Nanobody recognition of a Pseudomonas monooxygenase

The target is an antibiotic biosynthesis monooxygenase from Pseudomonas, possibly one domain of it: MTTHHLAYVRACRGRSTQLGAYLRDLQEPVARLPGCLAFNVEPLPGGVWRLQGSWESLAARQRFFTAPLLQEMFSGLLRDGLLGSLECQSDEHG

The starting binder is a nanobody: QVQLVETGGGLVQPGGSLRLSCTASGFTFTIILATWYRQAPGKQRELVAVILGPGANINYTDSVRGRFTISRDNTKNMVYLQMNSLKPEDTAVYYCNVNGPSSWGQGTQVTVSS

Computed backbone of the complex, before any changes:
């Protein structure tokens, strides 16, 4: 069952360009993960970045959430003081 | 509307420990993100710790790494922050969130003072 998620990642004040660089670097590696149908990163006003993921299954999306590349990215964002807030939404169907 | 209730704060000496709890209710979505933030007087609210998924992807800011542990009870809508080796710079109101900051609880005050 195809599943989707949406994330909004807000930069700390004055850090949107640096945050964006980290997030854009995810695009190619995430697109290559097993079961990834699409993964898009786009800037929004106010230092916010929207991430949209589409996955072949819930299991594929859950593997992404546990992937080392994602943990490494979050570690870098928090180390460099770039991540102001994070929000996630999903369209899970039973 | 998401309801968030933070508890467990207090006054503690440097080097002490506190365990914060967060009860989340008023929603039907599956929790896929749990976070703790803090806000010190005169400063912006900052993210402190993140769990993505059921607990496999956990990250912290460098200032708390090794001292704080975020966790969640996968069978309940509960999120925790164990704070050890507390320092005066950890003094802040602590806030939790689930799936994102669509609303905020009142937070719980942590004061670390010698």
């Amino acid at each position: 069952m195809t599943t989707h998620h949406l994330a909004y990642v807000r930069a700390c004040r004055g850090r949107s360009t640096q945050l964006g660089a980290y997030l854009r670097d995810l695009q190619e590696p995430v697109a290559r993960l097993p079961g990834c149908l699409a993964f898009n990163v786009e800037p929004l006003p106010g230092g916010v970045w929207r991430l949209q993921g589409s996955w072949e299954s819930l299991a594929a999306r859950q593997r992404f959430f546990t992937a080392p590349l994602l943990q490494e990215m979050f570690s870098g964002l928090l180390r460099d003081g770039l991540l102001g807030s994070l929000e996630c939404q999903s369209d899970e169907h039973g | 509307q998401v309801q968030l209730v933070e508890t467990g704060g207090g006054l503690v000496q440097p080097g002490g420990s506190l365990r914060l709890s967060c009860t989340a209710s008023g929603f039907t979505f599956t929790i896929i993100l749990a976070t703790w933030y803090r806000q010190a007087p005169g400063k912006q609210r900052e993210l402190v710790a993140v769990i993505l998924g059921p607990g496999a992807n956990i990250n912290y800011t460098d200032s708390v790494r090794g001292r704080f542990t975020i966790s969640r009870d996968n069978t309940k809508n509960m999120v925790y922050l164990q704070m050890n080796s507390l320092k005066p710079e950890d003094t802040a109101v602590y806030y939790c969130n689930v799936n994102g900051p669509s609303s905020w609880g009142q937070g719980t005050q942590v004061t670390v003072s010698s």

The site on the target combines a helical surface, bearing Phe65, Leu70, Gln71, Phe74 and Leu78, with a strand running from Gly84 to Ser90 and the tail beyond it. All structures here are models, and their effects on binding are computed rather than measured. Nanobody numbering is sequential. Each variant is built on and compared with the baseline, the best design up to that point.

The first variant combines I32R, A56Q and P101H. The binder's Ile32 packs against target Phe65 and Cys88, Ala56 against Thr66, and Pro101 against Glu87. Together the substitutions are predicted to impair binding severely. No reliable bound arrangement emerges. A charge beside Phe65 may be costly, but the three effects cannot be separated.

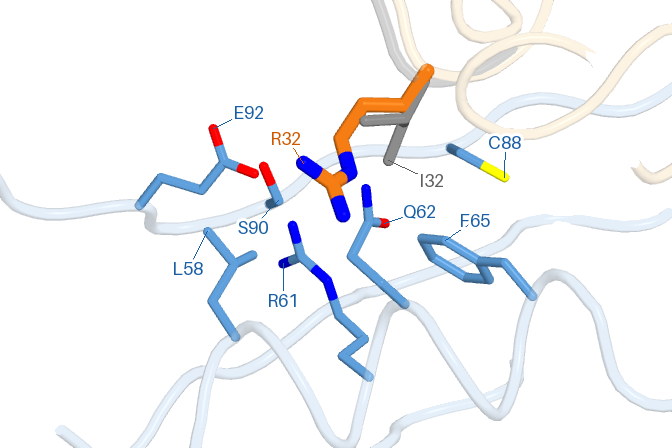
I32R overlaid on the baseline pose near target Arg61, Phe65 and Cys88, with the old side chain gray, the new one orange and target residues blue. Throughout, dashed lines are the polar contacts of just the one model drawn; the text goes by what most predictions agree on, which may be fewer bonds.

N99H alters a CDR3 residue whose backbone hydrogen-bonds to that of target Cys88. Predicted recognition of the target is poorer. His99 only grazes Glu87 and Cys88, and the bond is gone. The bulkier ring probably keeps the two backbones from pairing.

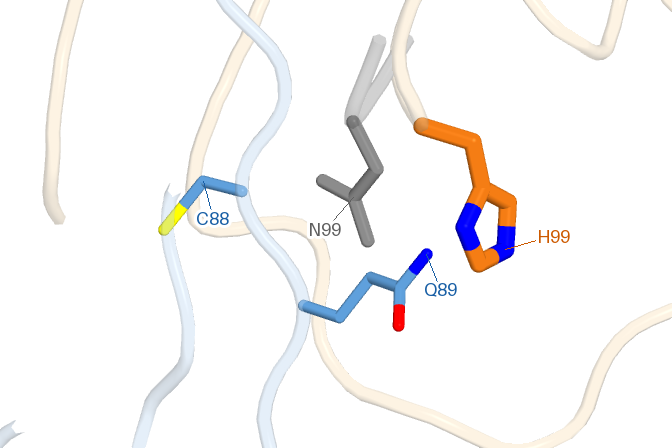
N99H beside target Cys88 and Gln89.

L33I and G100L both face the target strand, where Leu33 rests on Leu86, Glu87 and Cys88 and Gly100 makes only glancing contact. With this pair, the binder is predicted to hold the target far less firmly. Ile33 trades Glu87 for Phe65, and Leu100 meets Gln89 and bonds to the Cys88 backbone, while binder Ile58 loses its hydrogen bond to target Gln71. The new contacts may come at the cost of a shifted fit.

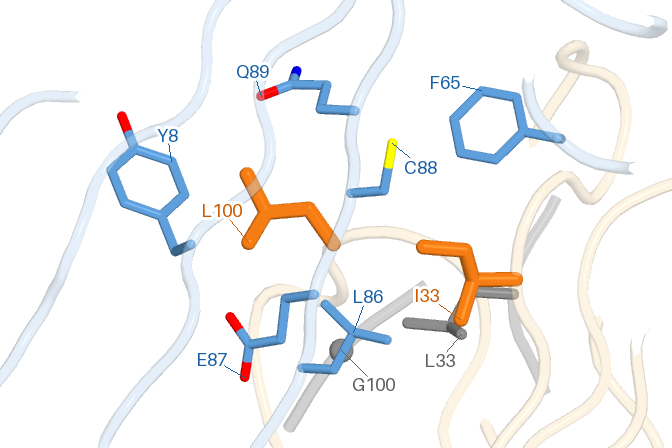
L33I and G100L with target Phe65 and the strand from Leu86 to Gln89.

A56G and N59M lie in CDR2, where Ala56 touches target Thr66 and Asn59 lies against Phe74, Ser75 and Leu78. Relative to the baseline, this binder shows a predicted gain in affinity. Gly56 largely withdraws from Thr66, while Met59 spans Gln71, Phe74 and Ser75. Binder Leu47 also reaches target Leu78, and binder Asn57 bonds to the Ala67 backbone. Methionine plausibly suits this largely nonpolar patch better than an amide, though glycine may contribute. Both substitutions enter the baseline.

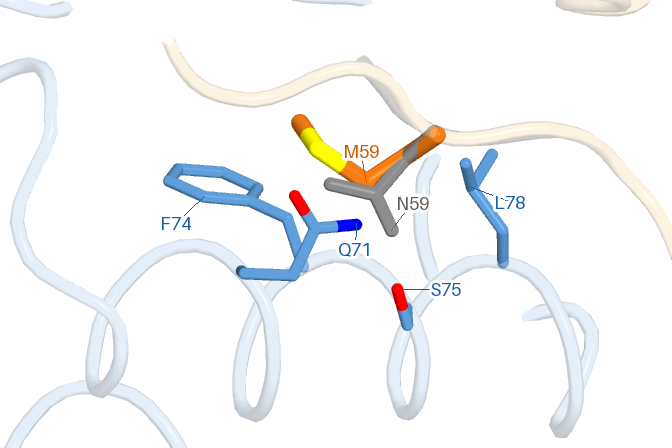
N59M among target Gln71, Phe74, Ser75 and Leu78.

N99M returns to the residue paired with the backbone of target Cys88. The interface is computed to bind much worse, and the binder finds no convincing placement. Since methionine and histidine are both larger than asparagine, room beside the strand is probably limited.

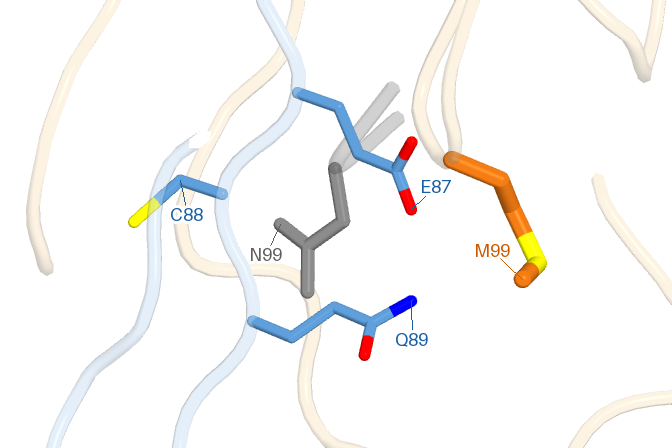
N99M near target Glu87, Cys88 and Gln89.

I32L moves the branch point of a side chain that now touches target Phe65, Cys88 and Gln89. This substitution is predicted to improve binding. Leu32 keeps Phe65 and Cys88 and reaches Ser90 in place of Gln89. Binder Thr28 gains a backbone hydrogen bond to target Gly94, while binder Leu52 leaves Phe65. Leucine's shape seems to fit better between helix and strand, and it is carried forward.

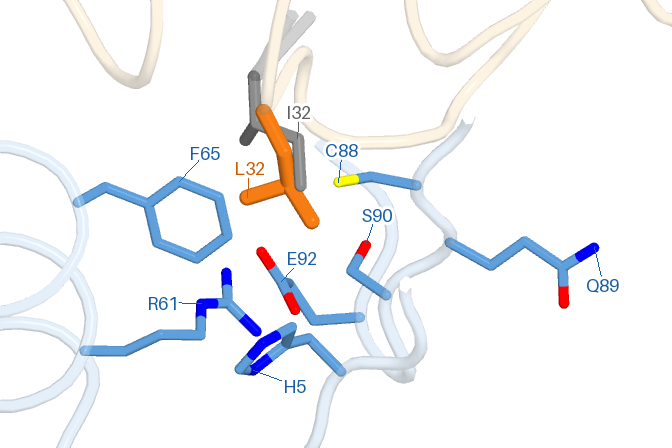
I32L with target Phe65, Cys88, Gln89 and Ser90.

L52I makes the reverse exchange at a residue resting on target Leu70 and Phe74. Modelled recognition is essentially intact. Ile52 keeps Phe74 and exchanges Leu70 for Phe65 and Leu86, so this hydrophobic cluster appears to accept either isomer. The baseline keeps leucine.

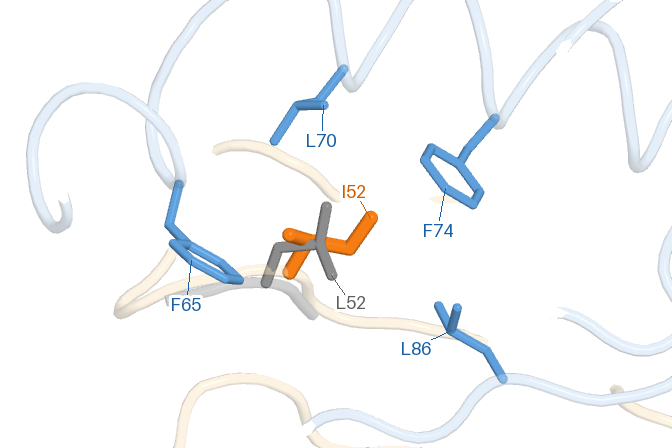
L52I among target Phe65, Leu70, Phe74 and Leu86.

T30D replaces a threonine that packs against target Glu92 and hydrogen-bonds to it. The binder is expected to hold the target about as firmly as before. Asp30 puts a negative charge near the glutamate, and the bond from binder Thr28 to target Gly94 disappears. These contacts with the tail may therefore be worth little. The substitution is not retained.

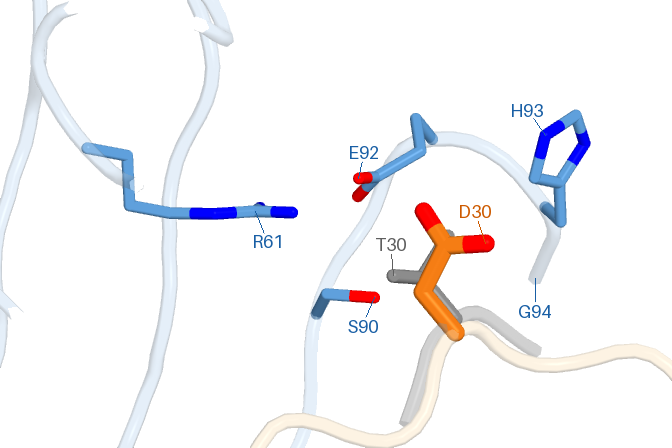
T30D near target Glu92, His93 and Gly94.

The next variant carries L32K, P54V and M59D. Leu32 contacts target Phe65, Cys88 and Ser90, Pro54 contacts Gln62, and Met59 covers Gln71, Phe74 and Ser75. Against the baseline, it shows a large predicted loss of affinity, and no dependable complex is obtained. Placing charges against both phenylalanines is a likely cause, although no substitution is tested alone.

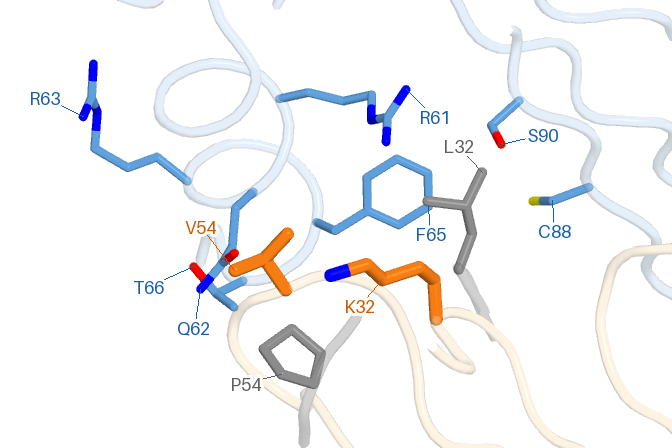
L32K and P54V overlaid on the baseline pose near target Gln62, Phe65 and Cys88.

T30D and L52I, at the contacts with target Glu92 and with Leu70 and Phe74, are now joined by P54D, at the contact with Gln62. This interface is predicted to bind worse. Ile52 stays in its hydrophobic cluster, but Asp30 only brushes Glu92 and Asp54 has no stable partner. Binder Thr28 and Pro101 also lose their respective contacts with target Gly94 and Glu87. The first two substitutions are neutral separately, so the cost may lie in Asp54 in this setting or in the combination.

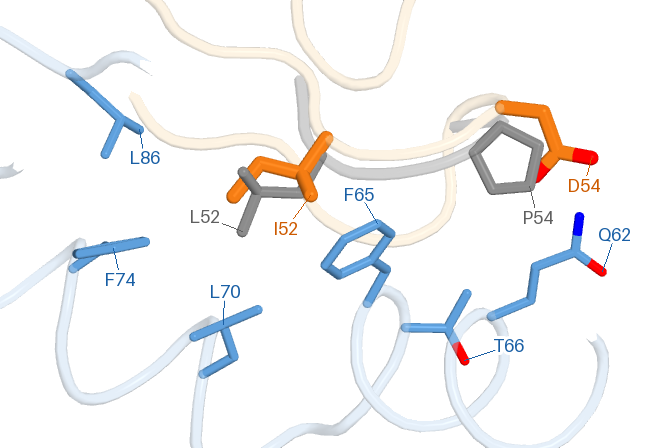
L52I and P54D with target Gln62, Phe65, Leu70 and Phe74.

L32G, G100S and P101D change the leucine on target Phe65, Cys88 and Ser90, the glycine skimming Leu86 and Glu87, and the proline on Glu87. They are expected to weaken binding greatly. The models settle on no clear binding mode. Glycine would leave a gap beside Phe65 and aspartate could repel Glu87, and either might contribute.

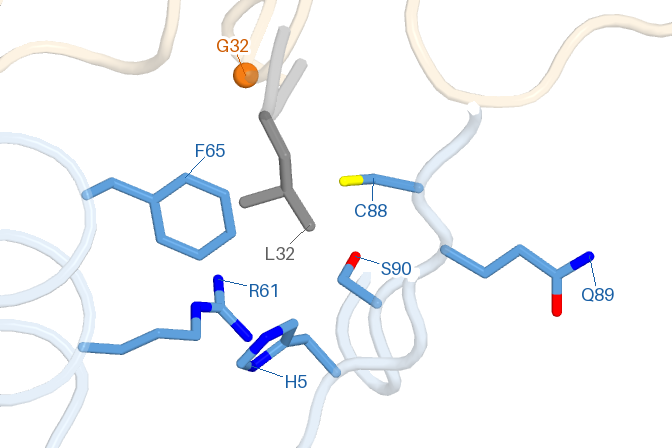
L32G overlaid on the baseline pose near target Phe65, Cys88 and Ser90.

T30G removes the side chain bonded to target Glu92, while L32I restores the original residue beside Phe65 and Cys88. Computed recognition is poorer. Gly30 makes no lasting contact, Ile32 shifts from Ser90 back to Gln89, and binder Thr28 loses its bond to target Gly94. Undoing the favorable leucine substitution could account for the decline, leaving the role of Gly30 uncertain.

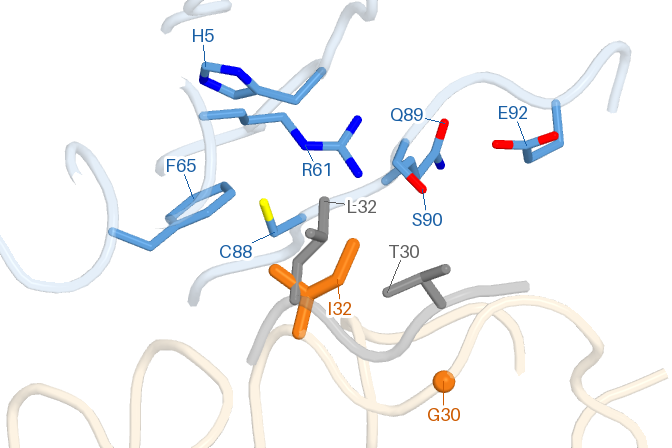
L32I and T30G near target Phe65, Cys88, Gln89 and Glu92.

L33F, N99D and G100P alter three residues lying along target Leu86 to Cys88, including the backbone partner of Cys88. With them, the binder is predicted to grip the target much less firmly, and its position becomes uncertain. Added bulk, a charge near Glu87 and a proline with no backbone NH to donate could each disturb pairing with the strand.

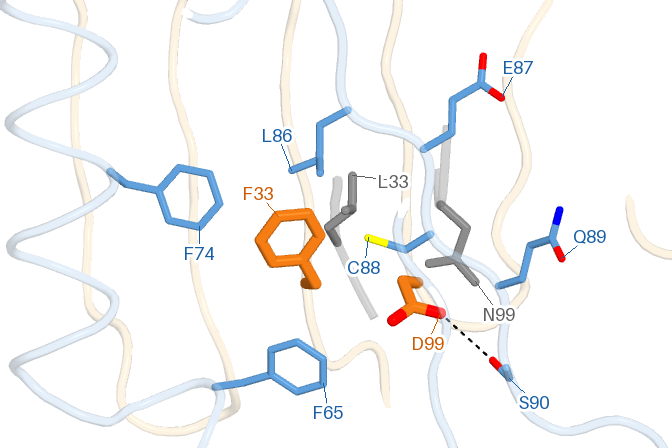
L33F and N99D with target Phe65 and the strand from Leu86 to Ser90.

L33V, P54D and I58G come next. Leu33 packs on target Leu86 to Cys88, Pro54 touches Gln62, and the Ile58 backbone bonds to Gln71. Compared with the baseline, the variant gains predicted affinity. Val33 keeps Leu86 and Cys88, Asp54 grazes Thr66, and Gly58 has no persistent contact. Binder Asn57 takes over the bond to Gln71, while binder Val50 and Leu47 reach target Leu78 and Gly84, respectively. Binder Tyr37 and Asn57 give up hydrogen bonds to the backbones of target Leu86 and Phe65. Smaller residues may let the binder settle more snugly, but no single substitution can be credited. All three join the baseline.

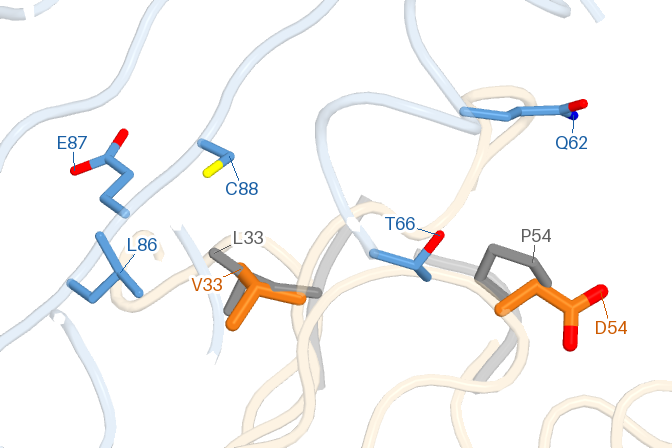
L33V and P54D near target Gln62, Thr66, Leu86 and Cys88.

V33F, D54E and N57E enlarge the valine on target Leu86 and Cys88, the aspartate near Thr66, and the asparagine whose backbone bonds to Gln71. The modelled interface binds worse. Phe33 adds contact with Glu87, the glutamates keep their predecessors' contacts, and binder Tyr37 regains its bond to target Leu86. However, binder Leu47, Thr61 and Asn99 lose packing against target Gly84, Leu78 and Cys88, respectively. The extra bulk may prop the surfaces apart.

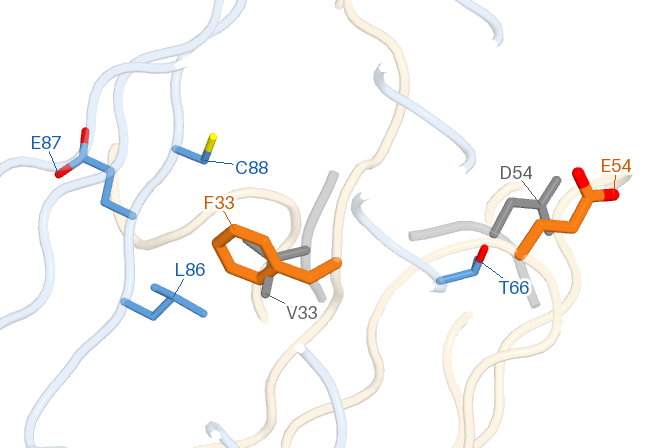
V33F and D54E with target Thr66, Leu86, Glu87 and Cys88.

G56R puts a long, charged side chain where glycine lightly brushes target Thr66 and Gln71. It is predicted to impair binding. Arg56 finds no steady partner, binder Asn57 loses its bond to Gln71, and binder Thr61 leaves target Leu78. The loop may need a small or flexible residue here to stay against the helices.

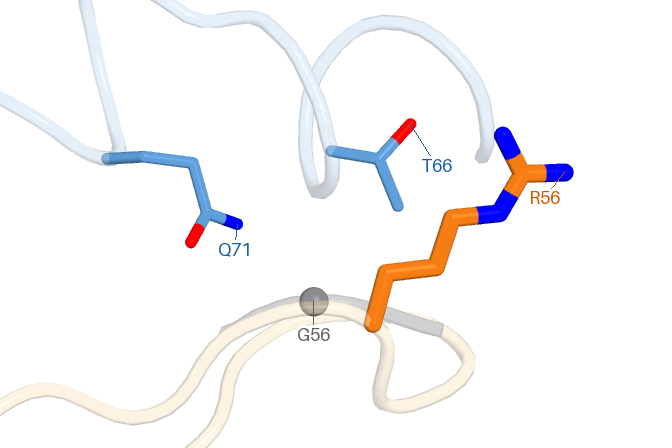
G56R beside target Thr66 and Gln71.

T28H changes a residue only loosely in touch with target His93 and Gly94. Predicted recognition is about the same. His28 packs against Gly94, but this peripheral contact apparently adds little, and threonine stays.

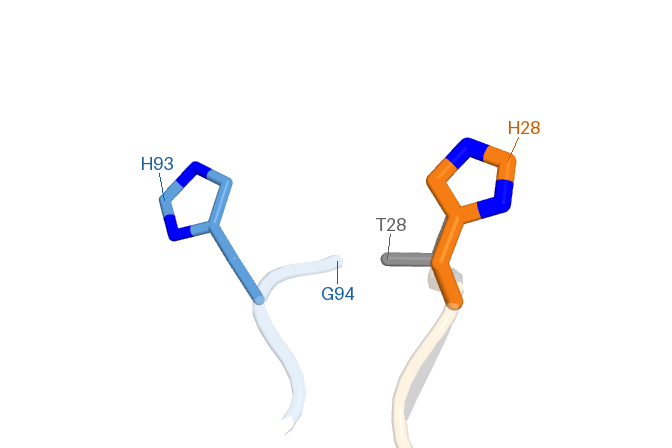
T28H near target His93 and Gly94.

The best design carries I32L, L33V, P54D, A56G, I58G and N59M. It has a confidently modelled interface and is predicted to bind far better than the starting nanobody: QVQLVETGGGLVQPGGSLRLSCTASGFTFTILVATWYRQAPGKQRELVAVILGDGGNGMYTDSVRGRFTISRDNTKNMVYLQMNSLKPEDTAVYYCNVNGPSSWGQGTQVTVSS

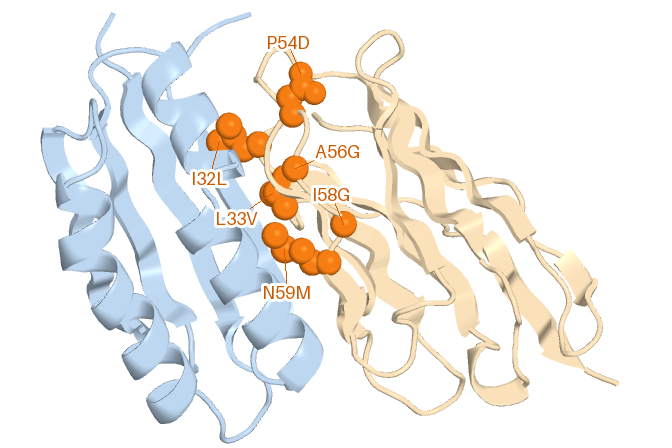
The final complex, with the target pale blue, the binder pale orange and side chains that differ from the start as orange spheres.

The predictions favor a binder that covers the target's hydrophobic helical surface while pairing with its strand. At binder position 32 they prefer leucine, against target Phe65 and Cys88. Position 52 accepts leucine or isoleucine beside Phe74, and methionine at 59 accompanies better modelled binding to the same patch. Binder Leu47, Val50 and Thr61 cover target Leu78, and the Asn57 backbone bonds to Gln71. Along the strand, binder Tyr37 rests on target Ser85 and Val33 on Leu86 and Cys88, while Asn99 and Gly100 make backbone hydrogen bonds to Cys88 and Glu87, respectively.

The clearest changes to avoid are larger residues at binder position 99 and arginine at 56. Charge at 32 or 59, glycine at 32, phenylalanine at 33 and replacement of Gly100 or Pro101 also look unfavorable, though they appear only in combinations. Contacts from positions 28 and 30 to the target's tail seem to matter much less than a close fit along the helices and strand.